Designing a nanobody against a DUF1858 domain-containing protein

We start with a nanobody of 125 residues that has no reliably predicted way of sitting on its target, a DUF1858 domain-containing protein. The structures and effects on binding described here are computed estimates, presumably sensible ones, and none has been measured.

The target sequence, which may be one domain of the protein, is: MKNTITKDMTFGELVQKYPTAAQVLALYGLHCIGCHIGIYETIEQGSKAHGLTDTQIKEMLEKLNQAV

The starting nanobody is: DVQLVESGGGLVQPGGSLRLSCAASGRIDSNTVIGWFRQAPGKEREFVVAILEIGVTKDAVSLEGRFTISRDNAKNTVYLQINSLRPEDTAVYYCASIDVSEFPSSIRRGHAAYWGQGTLVTVSS

This is the structural model for those sequences.
């Protein structure tokens, strides 16, 4: 089981290391990294700020790890 | 622009399976989500499942994993496998092309850049 991407990683780290991550983030409404979503926010922080539930965050992290 | 042609709809018995196809022509790239929606008589169009260019998928929560999307990049075709069919799955199934930037608002509004004509799936009782 891959666990390369965790909820504690920042959006900046995520998209810098894994360019395809932006496509997955978009499925969950997380657009415009660096404008509406702070690059220093963790995945958990930014996702909750945009209304994602813990279940959706878990699902999103699974999809992110499938993509890398 | 993009054209989408669905096929594979028909009459099936409860518990059966069916595979729908969506043949795409035109440009499909990393900015595009291909998805399936359905509309039962008298109801609003609802999201079923979507797939990214990179093969990552997202399902509607209410469908209990019975719907599986896949794609064949060589044929520019997306498939929807529907298993354990129930009478409530009776609907017109639409293939849709959605800009990534509009997802998931497009789910709530039933809005896409391009739609196919739809293919009817009827599950007999």
């Amino acid at each position: 089981m891959k666990n390369t991407i965790t909820k504690d990683m920042t959006f900046g780290e995520l998209v810098q290391k894994y360019p395809t991550a932006a496509q997955v983030l978009a499925l969950y409404g997380l657009h415009c990294i660096g404008c509406h979503i702070g690059i220093y926010e963790t995945i958990e922080q930014g996702s909750k700020a945009h209304g994602l539930t813990d279940t959706q965050i878990k699902e999103m992290l699974e999809k992110l790890n499938q993509a890398v | 622009d993009v054209q989408l042609v669905e096929s594979g709809g028909g009459l099936v018995q409860p518990g059966g399976s069916l595979r729908l196809s969506c043949a795409a022509s035109g440009r499909i790239d990393s900015n595009t989500v291909i998805g399936w929606f359905r509309q039962a008589p008298g109801k609003e169009r609802e999201f079923v499942v979507a797939i990214l260019e990179i093969g990552v998928t997202k399902d509607a929560v209410s469908l209990e994993g019975r719907f599986t999307i896949s794609r064949d990049n060589a044929k520019n075709t997306v498939y929807l496998q529907i298993n354990s069919l129930r009478p409530e799955d009776t609907a017109v199934y639409y293939c849709a092309s959605i800009d990534v930037s509009e997802f998931p608002s497009s789910i709530r509004r039933g809005h896409a850049a391009y739609w196919g004509q739809g293919t009817l799936v009827t599950v007999s009782s």

Residues are numbered sequentially along each chain, not by an antibody scheme. Each step makes one or more mutations in the best design so far, called the reference, and is judged against it. CDR1, CDR2 and CDR3 are the nanobody's three recognition loops.

1. What happens when F103M replaces an aromatic ring in CDR3 with a flexible chain? Predicted affinity stays about the same, and the starting design remains the reference. Methionine keeps the position hydrophobic while changing its shape, but neither version docks convincingly, so there are no contacts to compare.

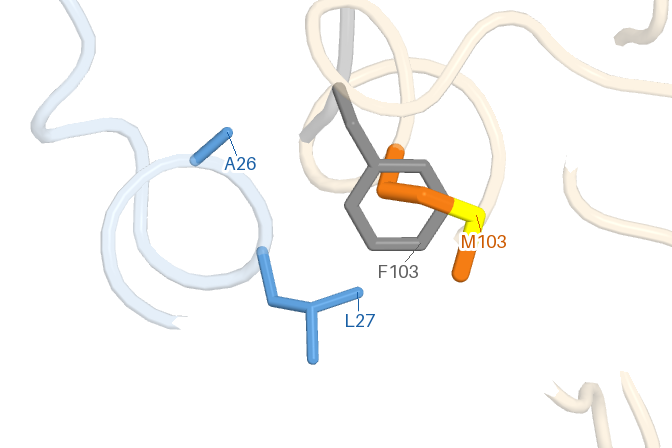
F103M is shown with the old side chain in gray, the new one in orange, and target residues Ala26 and Leu27 in blue. These views use one predicted model apiece and draw its polar contacts as dashes; the text counts only contacts that most of the models share.

2. How does the nanobody respond to I54T+V100T+S101G, spread over CDR2 and CDR3? The combination is expected to reduce affinity and is dropped. Two hydrophobic side chains become more polar, and glycine loosens the CDR3 backbone. Either change could be costly, though with no dependable pose before or after, that is only a guess from chemistry.

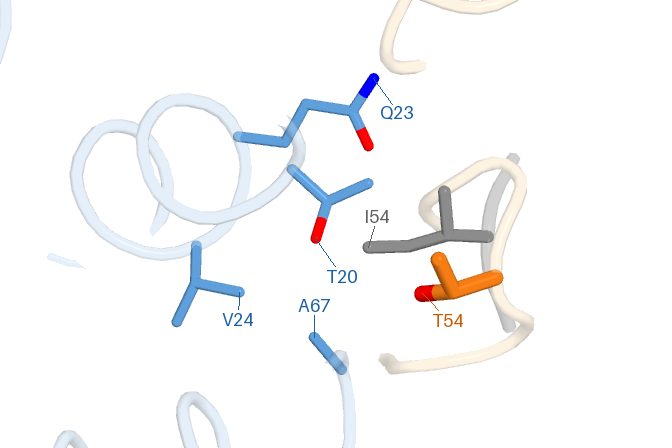
I54T is shown with target residues Thr20, Gln23, Val24 and Ala67.

3. Does it matter which positive side chain CDR2 carries, as in K58R? Here the computed affinity hardly moves, so lysine stays. Arginine keeps the charge and offers more hydrogen-bond donors, but the nanobody still has no settled placement in which we could identify a partner for them.

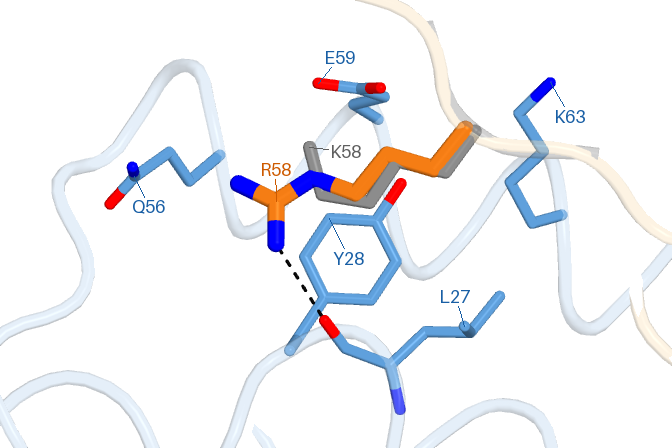
K58R appears with the target's Leu27, Tyr28, Gln56, Glu59 and Lys63.

4. What would you expect from L52S+I54T+V100L? A reduction in affinity is predicted, and the reference stands. CDR2 trades two hydrophobic side chains for small hydroxyl-bearing ones, while the CDR3 residue grows. I54T is shared with step 2, but it is never tested alone, and the docking is too uncertain to assign blame.

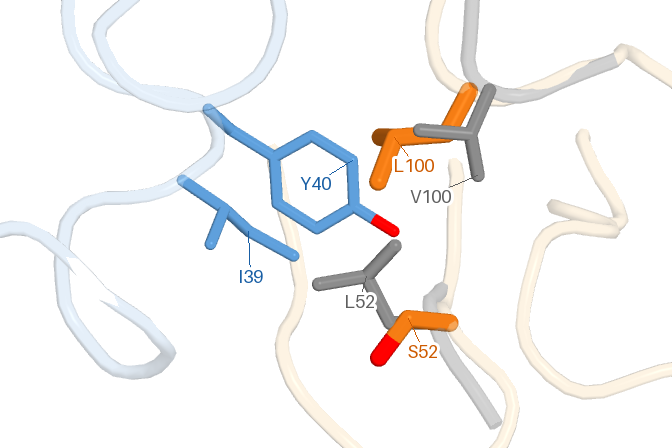
V100L and L52S are shown with target residues Ile39 and Tyr40, with the old binder laid onto the new pose.

5. And if all three loops change at once, through S30T+V56F+P104V? This too is expected to reduce affinity, and none of it is kept. CDR1 gains a methyl group, CDR2 gains a bulky ring, and CDR3 loses the backbone restraint of proline. The placement remains unresolved, so contacts cannot tell us which change matters.

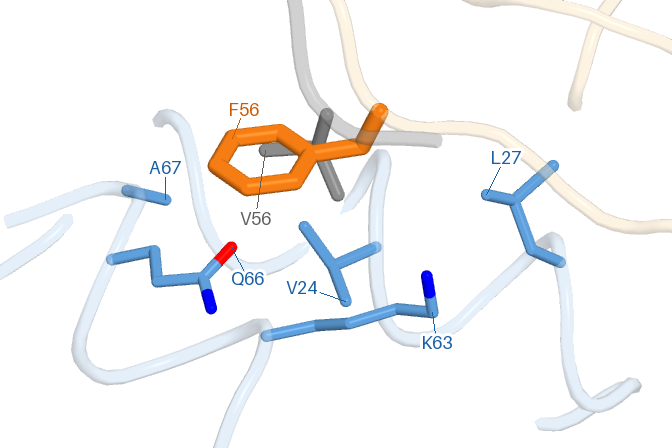
V56F is drawn with the target's Val24, Leu27, Lys63, Gln66 and Ala67.

6. What about V33L+V56L, which lengthens one valine in CDR1 and another in CDR2? Modelled affinity falls, so both valines stay. Nanobody position 56 has now been enlarged in two unfavorable variants, which may suggest limited room there. Both carry other mutations, however, and neither docks reliably.

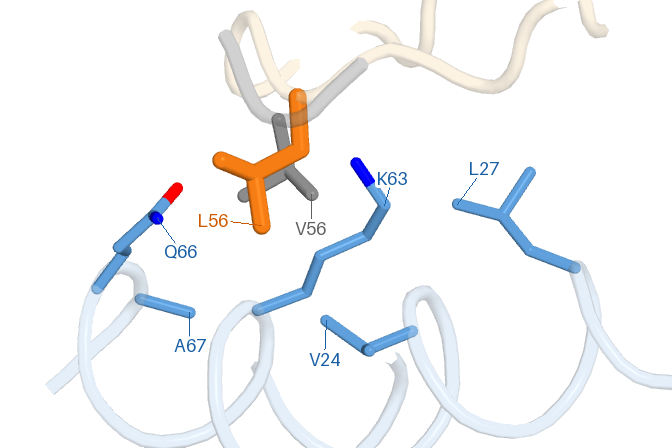
V56L is drawn with the target's Val24, Leu27, Lys63, Gln66 and Ala67.

7. What does L52V do by shortening a CDR2 side chain by one carbon? It is expected to enhance affinity greatly, and the variant becomes the reference. A definite pose now emerges, with the nanobody's Val52 resting against Gln23 and Leu27, one turn apart on a target helix. Valine is compact and branches close to the backbone, so it plausibly lets the loop lie against the helix where the longer leucine does not fit.

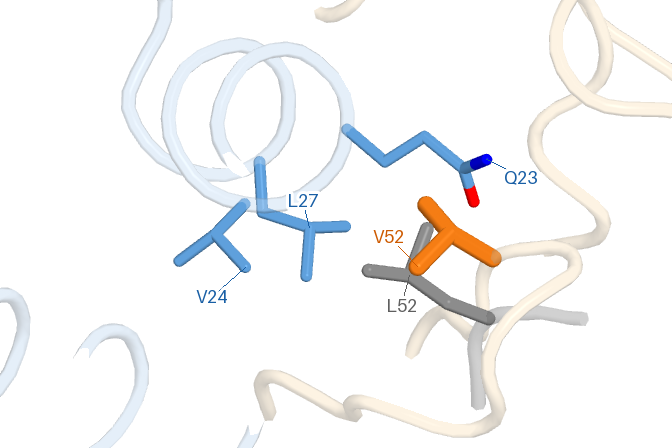
L52V is shown with target residues Gln23, Val24 and Leu27.

8. Where does V52L+K58F+P104S take this new reference? It brings a large predicted loss of affinity and is discarded. In the reference, the nanobody's Val52 meets target Gln23 and Leu27, its Lys58 lies along target Leu27 and Tyr28, and its Pro104 grazes target Ala26 and Gly29. The variant loses that defined pose. Given step 7, the return of leucine is the natural suspect, although the other two mutations may contribute.

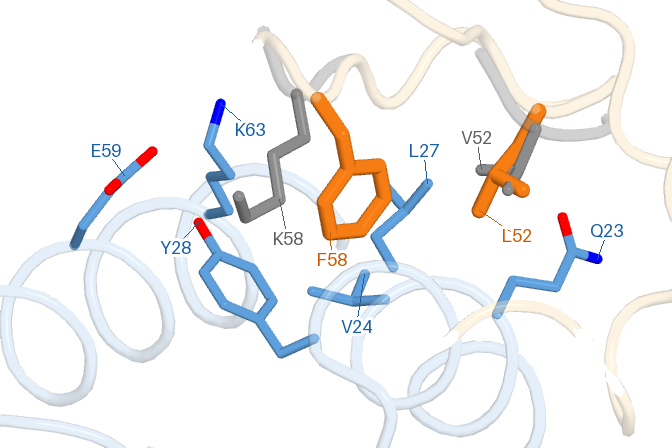
K58F and V52L are shown with target residues including Gln23, Leu27 and Tyr28, with the variant laid onto the earlier design's pose.

9. What if only CDR3 changes, with V100Q+F103I? Affinity is expected to drop sharply, and the reference holds. Beforehand, the nanobody's Val100 covers target Ala26 and its Phe103 leans on target Leu27; afterwards, no clear docking remains. Polar glutamine may be a poor partner for an alanine methyl group, and isoleucine may lack the reach of phenylalanine, but we cannot separate the two effects.

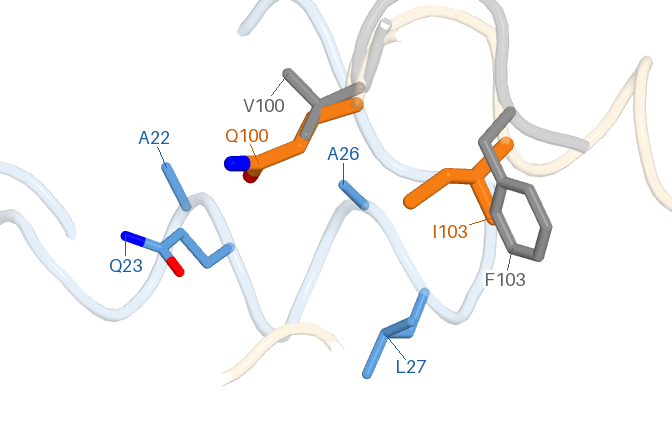
F103I and V100Q are shown with target Ala22, Gln23, Ala26 and Leu27, with the variant laid onto the earlier design's pose.

10. How does I54S+K58F+S101Y fare, with one side chain shrunk and two made aromatic? It is predicted to reduce affinity severely and is set aside. In the reference, the nanobody's Ile54 nestles against target Thr20 and Gln23, with a backbone hydrogen bond to the latter. Its Lys58 contacts target Leu27 and Tyr28, and its Ser101 backbone bonds to target His31. With all three altered, the pose becomes uncertain. Serine may offer too little packing surface, or the new rings may crowd the interface.

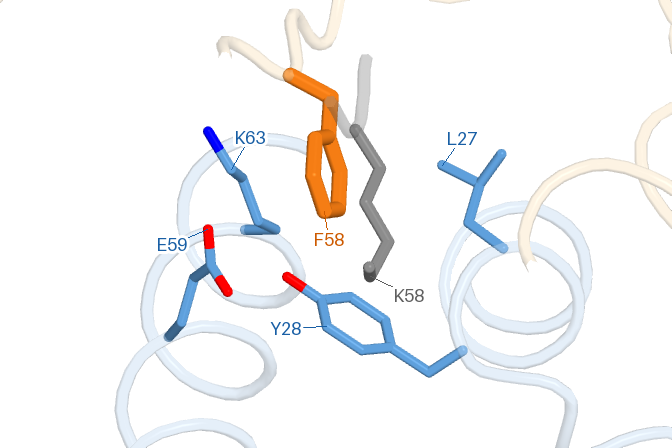
K58F appears with target residues Leu27, Tyr28, Glu59 and Lys63.

11. What comes of K58R+F103M+P104A, which includes two mutations we have already met? Together they are expected to enhance affinity, and all three enter the reference. The nanobody's Arg58 keeps the contacts with target Leu27 and Tyr28 and adds a hydrogen bond to the Leu27 backbone. Its Met103 takes over the packing against that same leucine, while Ala104 gives up proline's faint contacts. The new bond is an attractive explanation, though no mutation is isolated here. K58R and F103M each made little difference at the start, so any benefit from them may depend on Val52 or on the combination.

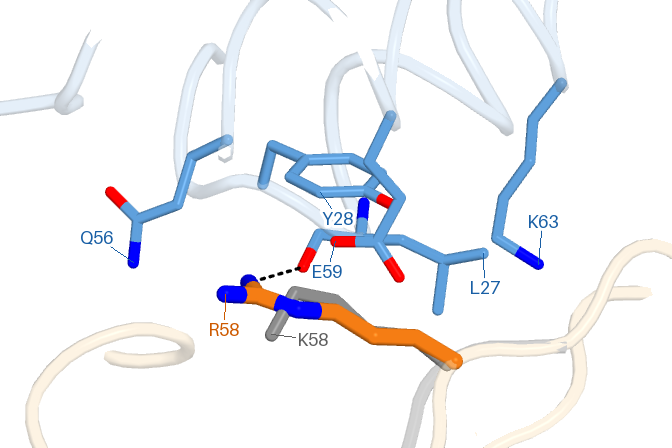
K58R is drawn with the target's Leu27, Tyr28, Gln56, Glu59 and Lys63.

12. Does a shift toward positive charge, through E53Q+S105R, make a difference? Expected affinity is essentially unchanged, and neither mutation is kept. In CDR2, Glu53 hydrogen-bonds to target Gln23 through both backbone and side chain, whereas Gln53 retains only the backbone bond. CDR3 position 105 makes no lasting contact as either residue. The side-chain bond therefore seems dispensable, unless the arginine compensates indirectly.

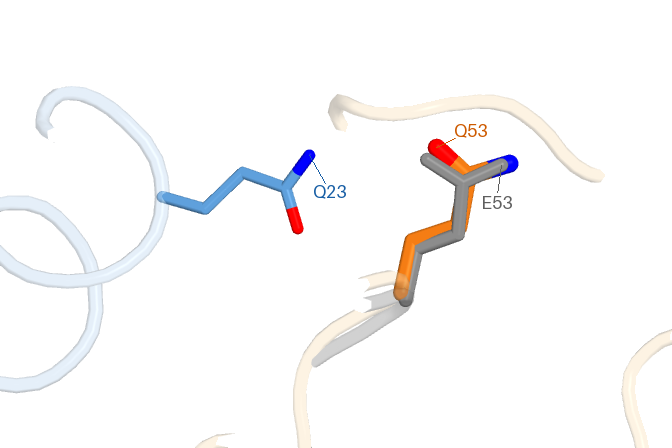
E53Q is shown with the target's Gln23.

13. What is your guess for S30D+S101T+M103L, in CDR1 and CDR3? The prediction is a steep reduction in affinity, so the reference stays. The nanobody's Ser30 only brushes target Gln23, and Asp30 loses that touch. Its Thr101 still sits against target His31, and its Leu103 against target Leu27. These small differences do not explain so large a loss; the added charge or the new branching could be responsible.

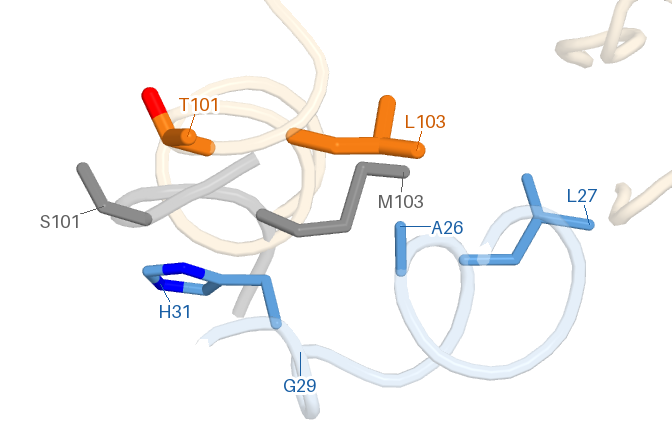
M103L and S101T appear with target residues Ala26, Leu27, Gly29 and His31.

14. What happens when V100F puts a ring into CDR3? Affinity is predicted to hold about level, and valine is retained. The nanobody's Val100 contacts target Ala26 and His31, whereas Phe100 contacts target Gln23 and Ala26. The site evidently has room for a larger hydrophobic group, and exchanging one neighbor for another may leave little net gain.

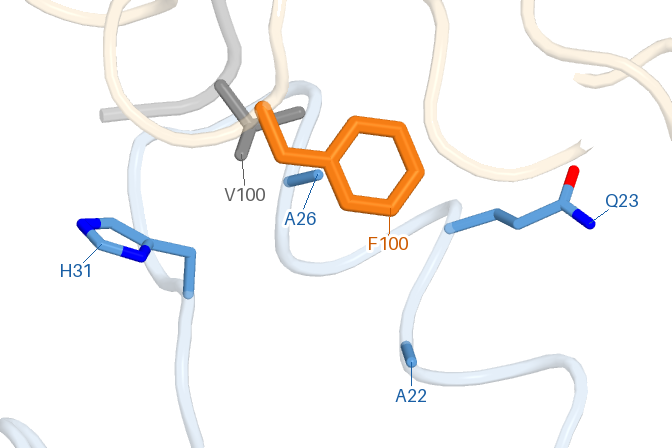
V100F is shown with target residues Ala22, Gln23, Ala26 and His31.

15. How does CDR3 take a proline, in M103P? The mutation is expected to reduce affinity and is not carried forward. The nanobody's Met103 presses on target Leu27, but Pro103 only skims target Cys32 and His36 in an altered pose. Elsewhere, nanobody Val33 gains contact with target Ala26, and the backbones of nanobody Val100 and Ser105 bond to target His31. These gains apparently fail to repay the lost packing or the constraint on the loop.

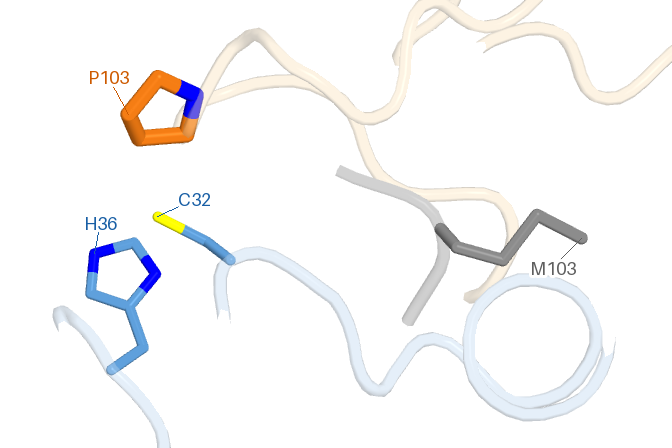
M103P is shown with target Cys32 and His36, with the old binder laid onto the new pose.

16. And what of I34L+V100F, which pairs the CDR3 ring with a CDR1 mutation? Enhanced affinity is predicted, and both join the reference. The nanobody's Phe100 again trades target His31 for Gln23 while keeping Ala26. Its residue 34 has no stable contact with the target in either form, yet its Ser30 gains a backbone hydrogen bond to target Gln23. Since V100F alone was neutral, I34L appears to make the difference, by itself or together with the ring, perhaps by adjusting how CDR1 is supported from within.

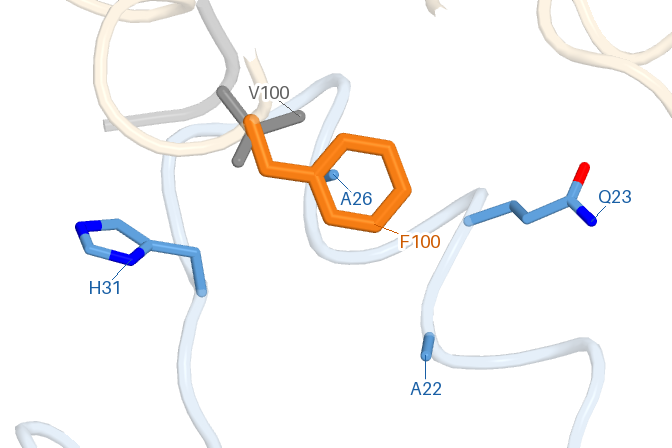
V100F is drawn with the target's Ala22, Gln23, Ala26 and His31.

The best design overall is the one from step 16, carrying I34L+L52V+K58R+V100F+F103M+P104A. Its expected affinity is far higher than that of the start, although its interface is predicted with only moderate confidence.

Its sequence is: DVQLVESGGGLVQPGGSLRLSCAASGRIDSNTVLGWFRQAPGKEREFVVAIVEIGVTRDAVSLEGRFTISRDNAKNTVYLQINSLRPEDTAVYYCASIDFSEMASSIRRGHAAYWGQGTLVTVSS

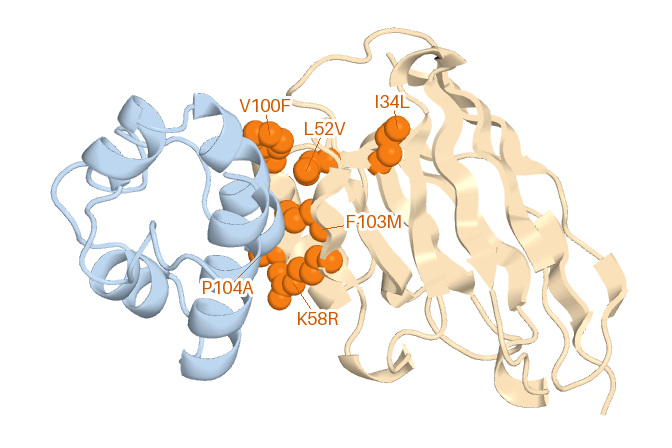
The whole final complex is shown with the target in pale blue, the nanobody in pale orange, and the side chains that differ from the start as orange spheres.

So what does this target want from a binder? The predictions favor hydrophobic cover for its helical Ala26 and Leu27, together with hydrogen bonds to its Gln23, made by the backbones of nanobody Ser30, Glu53 and Ile54 and by the Glu53 side chain. CDR2 carries much of the interface, and the clearest preference is for a compact valine at position 52. Around it, the favored nanobody has hydrophobic Ile54 against target Thr20 and Gln23, small Val56 against target Val24, Leu27 and Lys63, and a backbone bond from Thr57 to that lysine. Its long Arg58 supplies both packing and a hydrogen bond at target Leu27.

In CDR3, the predictions favor a hydrophobic residue at 100 over target Ala26, a small serine at 101 beside target His31, and a flexible methionine at 103 across target Ala26 and Leu27. Nanobody Leu34 is favored alongside Phe100 despite making no steady contact itself. The clearest things to avoid in the binder are leucine at 52 and proline at 103. Polar residues at 54 or 100, larger ones at 56 or 101, phenylalanine at 58 and branched aliphatic chains at 103 also look unfavorable, but that evidence comes only from steps with several mutations.